Biochemist: The site on PhnN, a phosphonate metabolism protein from an unclassified Hyphomicrobium, mixes greasy side chains, a strand's exposed backbone and a helix bearing both charges. How does a nanobody satisfy all three?

The target: MTNTAEHTPHQSLSPGLLVLLAGAEARGKDLLIAQARRRYAGDPRLEFPARLQTRQSAHDSEHIGVPRRVFRDIERAQGFAVSWQHADADHGLTAGALEALDAGRIVVIAVPPAAIDRFRAIWPNVEVIPLASDVDAARPGSQRTPHASAVRHSGDIADAVRRFNRVLDTLAARQFSSARV

The starting nanobody: QVQLQESGGGLVQAGGSLRLSCAASEHSFNIRTGGWFRQAPGKEREFVAAITLSIGLTYYADSVKGRFTISRDNAKRTQYLQMSSLKPEDTAVYYCAAQDKNYLGEDPSDYDYWGQGTQVTVSS

In silico complex, binder last:
């Protein structure tokens, strides 16, 4: 099993930053990730990897669908950095994302709140950006809200986009503040 | 309309190597997944390999794992199947396939576009 991705030349860097956009429902998360992928296209500091899932994907770039047999083969080959179950499907982030993190880059991924601890278990430098609405506030698994300023509205998508992108700009500036290389 | 054209088939001795190419027409901007299938006489068309455009994730049928490599060149709208350690049971017509979904499907019905096929014959 092979995965090919672009790689920044090796440098002596700080650990990369794993950014988790965490929300119980997929609708707002996928929209925010899709627009950020476009906004930061060509920016070498950030990577927006697709998530694998055992559902047949639609015409979006945020997910890669795989048959369940394929998913299990990837698992056996230790091809996932993290995998989790949600809504009767298996999900995963490929191990290639660890290379970007080792290179000091920012990896941004949307996850359900219940998966956050799995990511913290494999990487120490994690920033969680909660995405909540009044419906999401009844969250059985989202008990941590480390930064409330990034997420308030799923009903005003333009405002959510501006807030999310502002957080990403701040995190990127912080992560690369000493990088006059 | 997407059109796919294979090349590189032929006759090769067992243990040999062959590289297949599949060029896509100018309308390939909707394509998200490429694949290769093969069909031996009297058998169903079977999955060989697939690759996603977004991250280059690959998947292989068990029968070819470790011997075949799928790859692509986005700038040339071309995908490749490098075959090595070929066996007589690899003899088949090989078909390039593509689809507009981000799905590593193993079923021919998952794929929307097909080439005409190229014959690969592996002699003992």
């Amino acid at each position: 099993m092979t995965n090919t991705a672009e790689h920044t030349p090796h440098q002596s860097l700080s650990p990369g930053l794993l950014v988790l956009l965490a929300g119980a429902e997929a609708r707002g998360k996928d929209l925010l990730i899709a627009q950020a992928r476009r906004r930061y296209a060509g920016d070498p500091r950030l990577e927006f990897p697709a998530r694998l899932q055992t559902r047949q994907s639609a015409h979006d770039s945020e997910h890669i669908g795989v048959p369940r047999r394929v998913f299990r083969d990837i698992e056996r080959a230790q091809g996932f950095a993290v995998s989790w179950q949600h809504a009767d499907a298996d999900h995963g982030l490929t191990a290639g994302a660890l290379e970007a993190l080792d290179a000091g880059r920012i990896v941004v991924i949307a996850v359900p709140p219940a998966a956050i601890d799995r990511f913290r278990a494999i990487w120490p430098n994690v920033e969680v950006i909660p995405l909540a609405s009044d419906v999401d506030a009844a969250r059985p698994g989202s008990q941590r809200t480390p930064h409330a300023s990034a997420v308030r509205h799923s009903g005003d998508i333009a405002d959510a986009v501006r807030r999310f992108n502002r957080v990403l700009d701040t995190l990127a500036a912080r992560q690369f503040s000493s990088a006059r290389v | 309309q997407v059109q796919l054209q294979e090349s590189g088939g032929g006759l090769v001795q067992a243990g040999g190597s062959l590289r297949l190419s599949c060029a896509a027409s100018e309308h390939s901007f909707n394509i998200r997944t490429g694949g290769w299938f093969r069909q031996a006489p009297g058998k169903e068309r079977e999955f060989v390999a697939a690759i996603t455009l977004s991250i280059g994730l690959t998947y292989y049928a068990d029968s070819v794992k470790g011997r075949f490599t799928i790859s692509r060149d986005n700038a040339k709208r071309t995908q490749y199947l490098q075959m090595s350690s070929l066996k007589p049971e690899d003899t088949a017509v090989y078909y390039c396939a593509a689809q507009d979904k981000n799905y590593l499907g193993e079923d021919p019905s998952d794929y929307d576009y097909w080439g005409q096929g190229t014959q690969v014959t592996v002699s003992s």

Structural biologist: Every structure and binding verdict here is computed, not measured. Numbering runs sequentially along each chain. The nanobody's CDR2 lies against the target's Leu52, Ile64 and the helix carrying Arg69, Val70 and Asp73. CDR3 pairs with the backbone of the target's Gly65, and CDR1 reaches its His59.

Biochemist: Take the binder's Tyr59 to His with Leu104 to Ile. Tyr59 touches the target's Val70 and hydrogen-bonds to Asp73; Leu104 meets Val66 and pairs with Gly65.

Structural biologist: Predicted affinity holds about level, so the starting design stays the reference. The histidine keeps only Val70, while isoleucine preserves both leucine contacts. The Asp73 bond seems dispensable here.

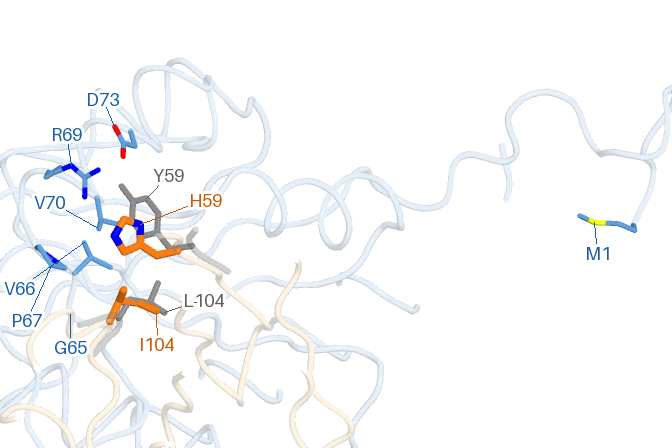
Binder Tyr59 to His and Leu104 to Ile near target Val66, Val70 and Asp73, with old side chains gray, new ones orange and target residues blue. Here and below, any dashes link polar atoms that lie close in one sampled model; only those that persist from model to model count as bonds in the text.

Biochemist: What about binder Thr52 to Val? The threonine rests on the target's Ile64.

Structural biologist: It ranks higher and becomes the reference. Valine touches the same residue, but with a methyl replacing a hydroxyl, which probably suits that hydrocarbon neighbor better.

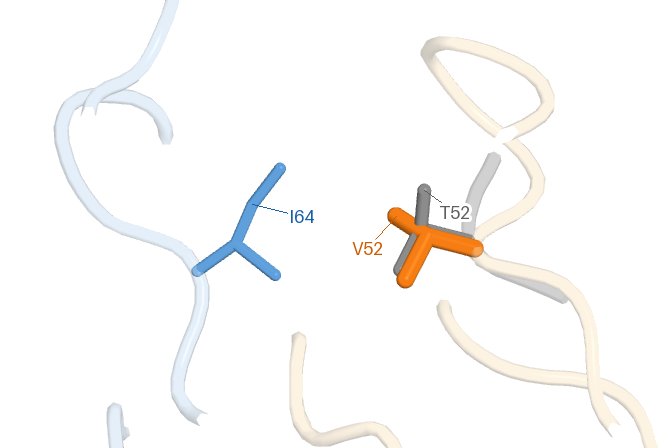
Binder Thr52 to Val beside target Ile64.

Biochemist: And Asp100 to Arg with Tyr103 to Phe? The binder's Asp100 touches target His59, and Tyr103 spans Gln56, Gly65, Val66 and Pro67.

Structural biologist: Predicted binding is weaker. Phenylalanine keeps those contacts, but arginine finds no stable partner. That casts suspicion on the charge reversal, though the missing hydroxyl could also matter.

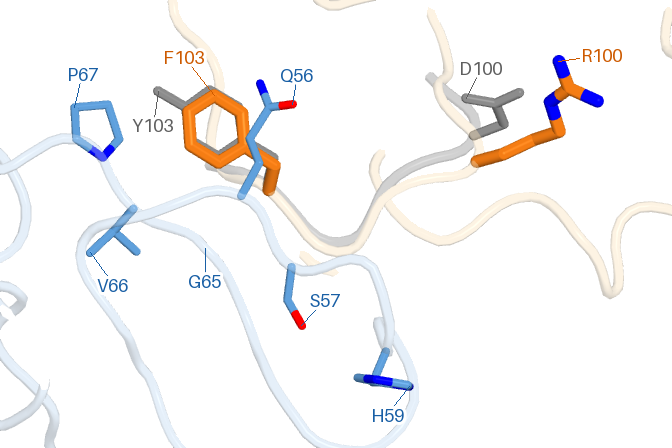
Binder Asp100 to Arg and Tyr103 to Phe near target Gln56, His59 and Pro67.

Biochemist: Suppose the binder's Tyr103 goes to Glu, and Ile55, which lies on target Ile64, goes to Val.

Structural biologist: That variant underperforms in silico. Valine only grazes Ile64. Glutamate hydrogen-bonds to the target's Ser57 backbone but leaves Gln56, Val66 and Pro67. Reduced nonpolar contact at either position may be responsible.

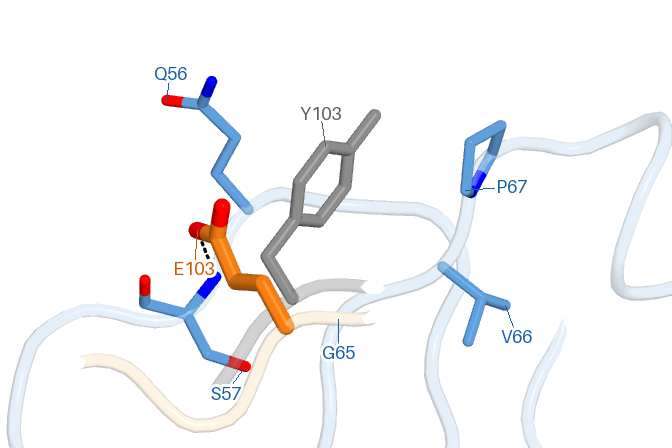
Binder Tyr103 to Glu near target Gln56, Ser57 and Pro67.

Biochemist: How about binder Tyr103 to Trp and Leu104 to Asp, the neighbors that share target Gly65 and Val66?

Structural biologist: Predicted affinity falls sharply, and the nanobody shifts position. Tryptophan reaches the target's Thr54 and Arg55; aspartate keeps the backbone bond, but neither touches Val66. A charge beside that greasy patch is plausibly costly, as the larger ring may be.

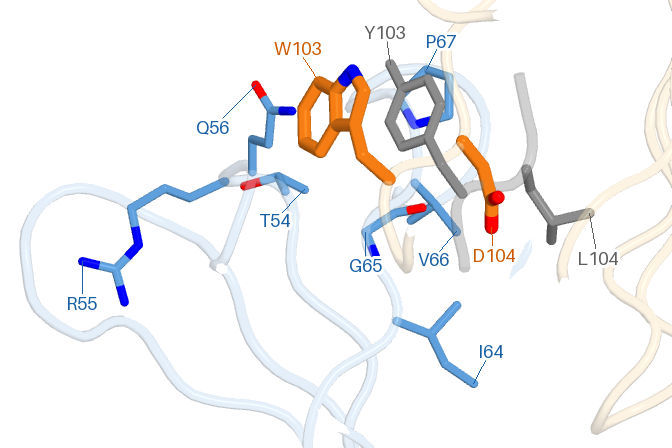
Binder Tyr103 to Trp and Leu104 to Asp near target Arg55, Gly65 and Val66.

Biochemist: Consider Asn102 to Val and Glu106 to Pro. The binder's Asn102 hydrogen-bonds to the backbone of target Asp60 and Gly65 and touches Ile64. Glu106 forms a salt bridge with target Arg69 and touches Val70.

Structural biologist: The ranking hardly moves, so the reference stands. Valine retains Ile64 and the Gly65 bond, which needs no particular side chain. Proline merely brushes the target's Pro67 and Val70, suggesting the salt bridge is expendable.

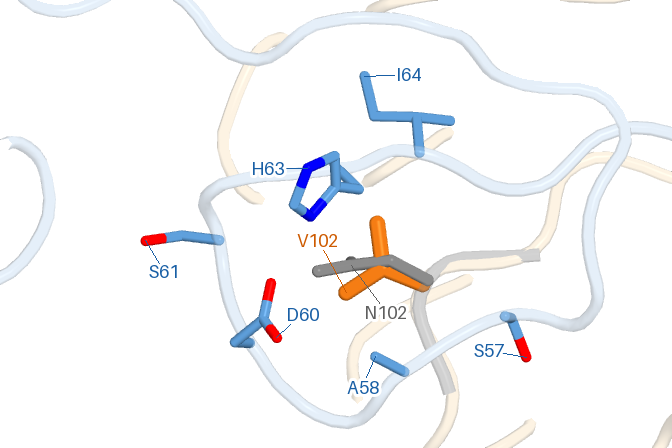
Binder Asn102 to Val near target Asp60, His63 and Ile64.

Biochemist: What of binder Arg32 to Tyr with Tyr103 to Lys? Arg32 hydrogen-bonds to the target's His59 backbone, and Tyr103 covers Gln56 and Gly65 through Pro67.

Structural biologist: By the model, it is about as likely to bind. The new tyrosine makes no lasting contact, and lysine touches only Gly65. Binder Asn102 gains a bond to the target's His63 backbone, which might compensate, but the ring at 103 appears replaceable.

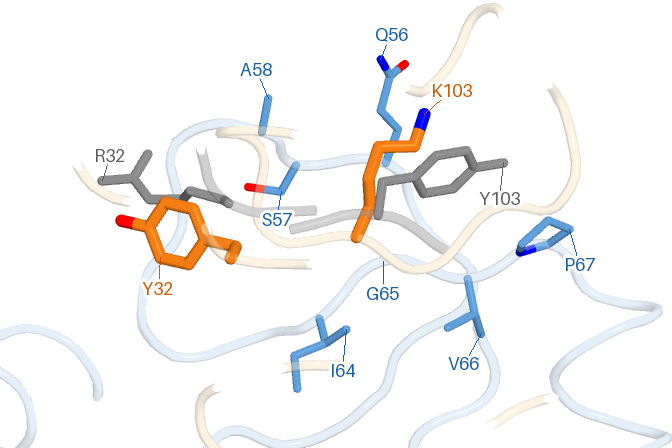
Binder Arg32 to Tyr and Tyr103 to Lys near target Gln56, Gly65 and Pro67.

Biochemist: Then Leu104 to Asn with Glu106 to Gln, where the binder meets target Gly65, Val66, Arg69 and Val70?

Structural biologist: It is far less likely to bind, by the model, and no reliable docking emerges. Since proline is tolerated at 106, I suspect the polar residue at 104, although the mutations come together.

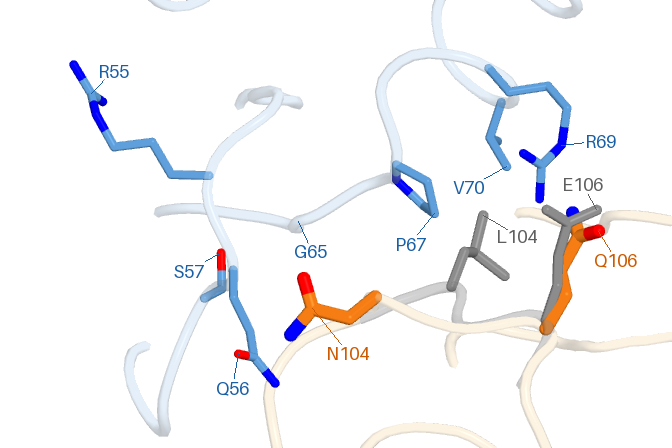
Binder Leu104 to Asn and Glu106 to Gln, overlaid on the reference pose near target Gly65, Arg69 and Val70.

Biochemist: And binder Leu57 and Leu104, each to Ala? They lie against the target's Leu52 and Val66, respectively.

Structural biologist: Predicted binding is much weaker, and the nanobody's placement is uncertain. Trimming both leucines probably removes too much nonpolar surface, but their shares cannot be separated.

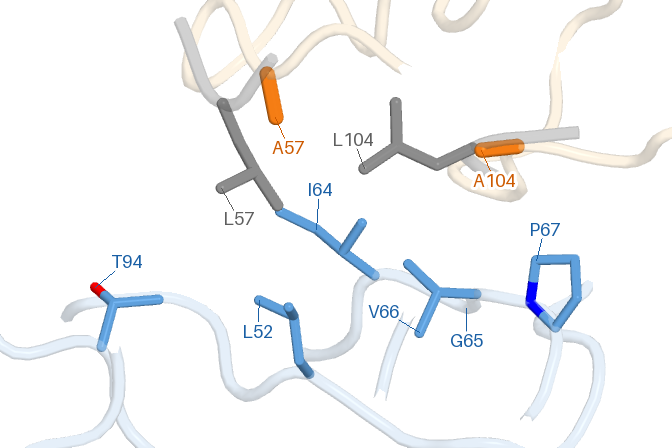
Binder Leu57 to Ala and Leu104 to Ala near target Leu52, Ile64 and Val66.

Biochemist: Take Lys101 to His with Tyr103 to Ala. The binder's Lys101 touches target Gln56 and Ala58, next to the tyrosine's patch.

Structural biologist: This ranks lower. Histidine moves to the target's His59, and alanine touches only Gly65. Lysine at 103 has that same lone contact without a penalty, so lost ring contacts are an incomplete explanation.

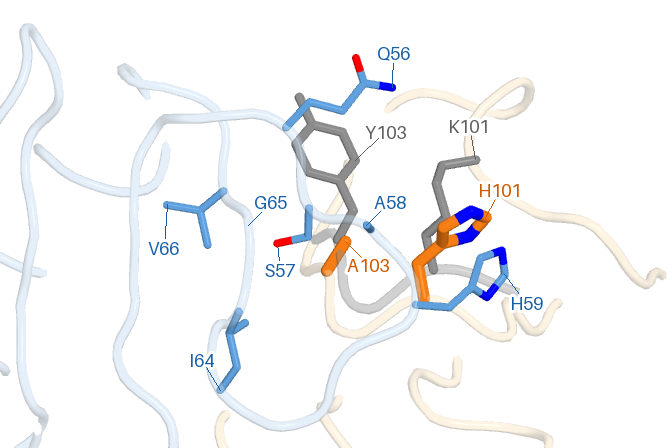
Binder Lys101 to His and Tyr103 to Ala near target Gln56, His59 and Gly65.

Biochemist: What if binder Tyr59 goes to Phe and Lys101 to Leu? Those positions face target Val70 and Asp73, and Gln56 and Ala58.

Structural biologist: Predicted affinity falls. Phenylalanine touches Val70 and Arg69 but loses Asp73; leucine keeps lysine's partners and adds target His59, which binder Arg32 leaves. The Asp73 bond is lost harmlessly with histidine, so removing the charge at 101 may matter more.

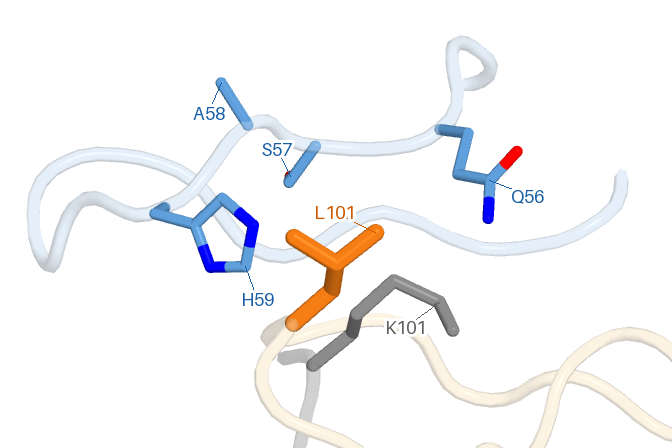
Binder Lys101 to Leu near target Gln56, Ala58 and His59.

Biochemist: How does binder Asp100 to Glu with Lys101 to Arg fare, at the target loop holding Gln56, Ala58 and His59?

Structural biologist: It performs about equally in silico, leaving the reference in place. Glutamate's backbone hydrogen-bonds to His59, and arginine bonds to Gln56. Keeping both charges may be why the swap is tolerated.

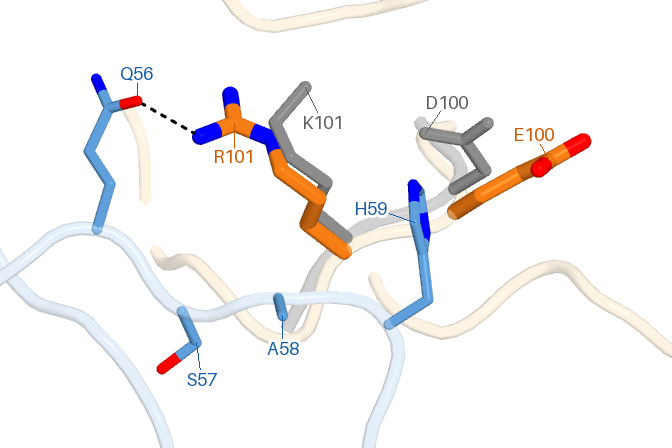
Binder Asp100 to Glu and Lys101 to Arg near target Gln56 and His59.

Biochemist: And binder Ile55 to Met with Leu57 to Ile, which sit on target Ile64 and Leu52?

Structural biologist: Predicted binding is essentially unchanged. Methionine keeps Ile64 and adds the target's Ala50, while isoleucine trades Leu52 for Ile64. This patch seems to accept various bulky nonpolar shapes.

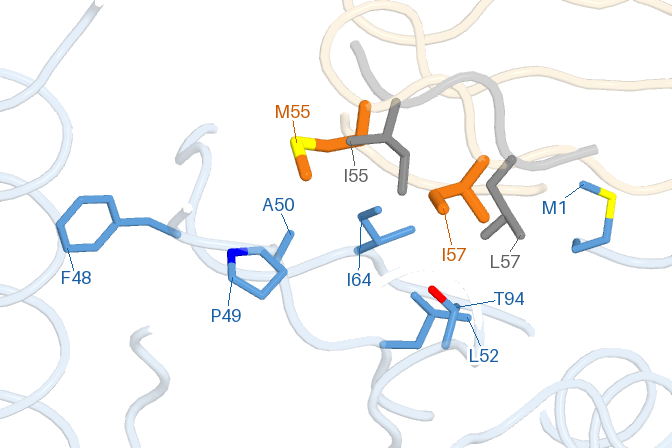
Binder Ile55 to Met and Leu57 to Ile near target Ala50, Leu52 and Ile64.

Biochemist: What about binder Leu57 to Gly alone, at that contact with target Leu52?

Structural biologist: It underperforms the reference in silico. Glycine loses Leu52 and scarcely reaches Ile64. This single mutation shows that the leucine contributes, probably by covering nonpolar surface, perhaps also by restraining the loop.

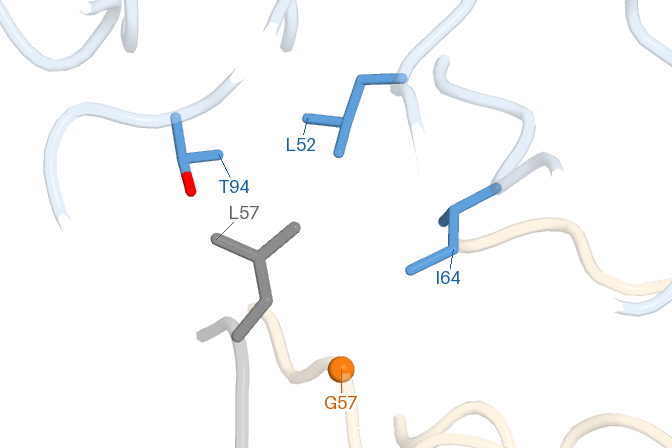
Binder Leu57 to Gly near target Leu52, Ile64 and Thr94.

Biochemist: Consider binder Thr33 to Val and Gln99 to Thr. Neither original residue consistently touches the target.

Structural biologist: Predicted affinity rises, making this the reference. The replacements also stay clear of the target. Binder Leu57 gains target Ile74, while Arg32 and Leu104 lose target His59 and Val66. The contacts don't explain the gain; altered loop support is one possibility.

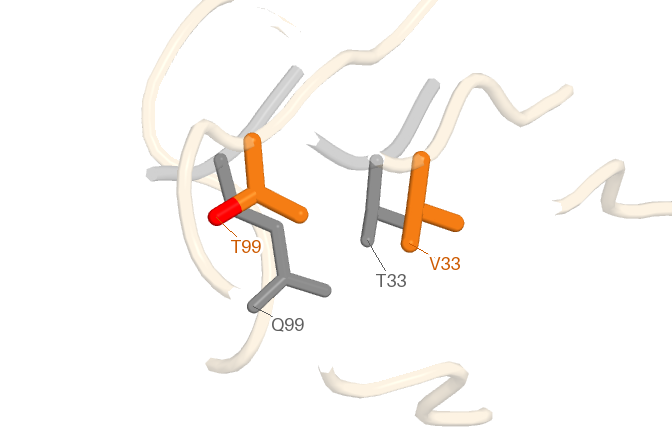
Binder Thr33 to Val and Gln99 to Thr, with no target residue close enough to draw.

Biochemist: And binder Gly34 to Ser with Glu106 to Thr? Gly34 has no regular target partner; Glu106 meets Arg69 and Val70.

Structural biologist: The variant outperforms the reference in silico and replaces it. Threonine hydrogen-bonds to the target's Arg69 in place of the salt bridge. Serine stays out of contact but might stiffen the nanobody. Either mutation could be responsible.

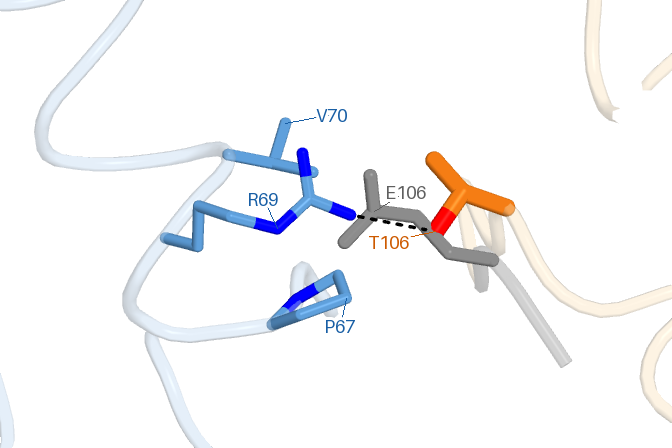
Binder Glu106 to Thr near target Pro67, Arg69 and Val70.

Biochemist: Which design comes out best overall?

Structural biologist: That one, carrying Thr33 to Val, Gly34 to Ser, Thr52 to Val, Gln99 to Thr and Glu106 to Thr. It ranks far above the start, with a confidently predicted interface.

Its sequence: QVQLQESGGGLVQAGGSLRLSCAASEHSFNIRVSGWFRQAPGKEREFVAAIVLSIGLTYYADSVKGRFTISRDNAKRTQYLQMSSLKPEDTAVYYCAATDKNYLGTDPSDYDYWGQGTQVTVSS

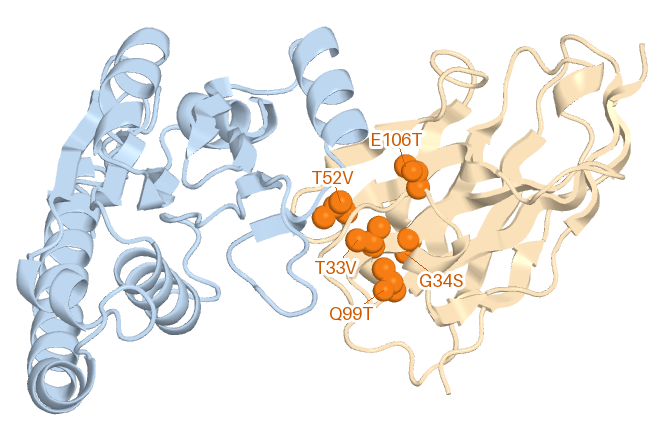
The final complex, with target pale blue, binder pale orange and side chains that differ from the start as orange spheres.

Biochemist: So what does this target want?

Structural biologist: The predictions favor nonpolar side chains at binder positions 52, 55 and 57, covering the target's Ile64 and Leu52. They keep the backbones of binder 102 and 104 paired with target Gly65, with leucine or isoleucine at 104. Against the target helix, binder Tyr59 and Thr106 provide hydrogen bonds, and the salt bridge is optional. Binder 103 suits tyrosine but tolerates lysine, and positions 100 and 101 seem to prefer an acid and a base, respectively. Avoid glycine at 57 and, on the evidence of paired mutations, small or polar residues at 104. Positions outside the contact surface deserve attention too.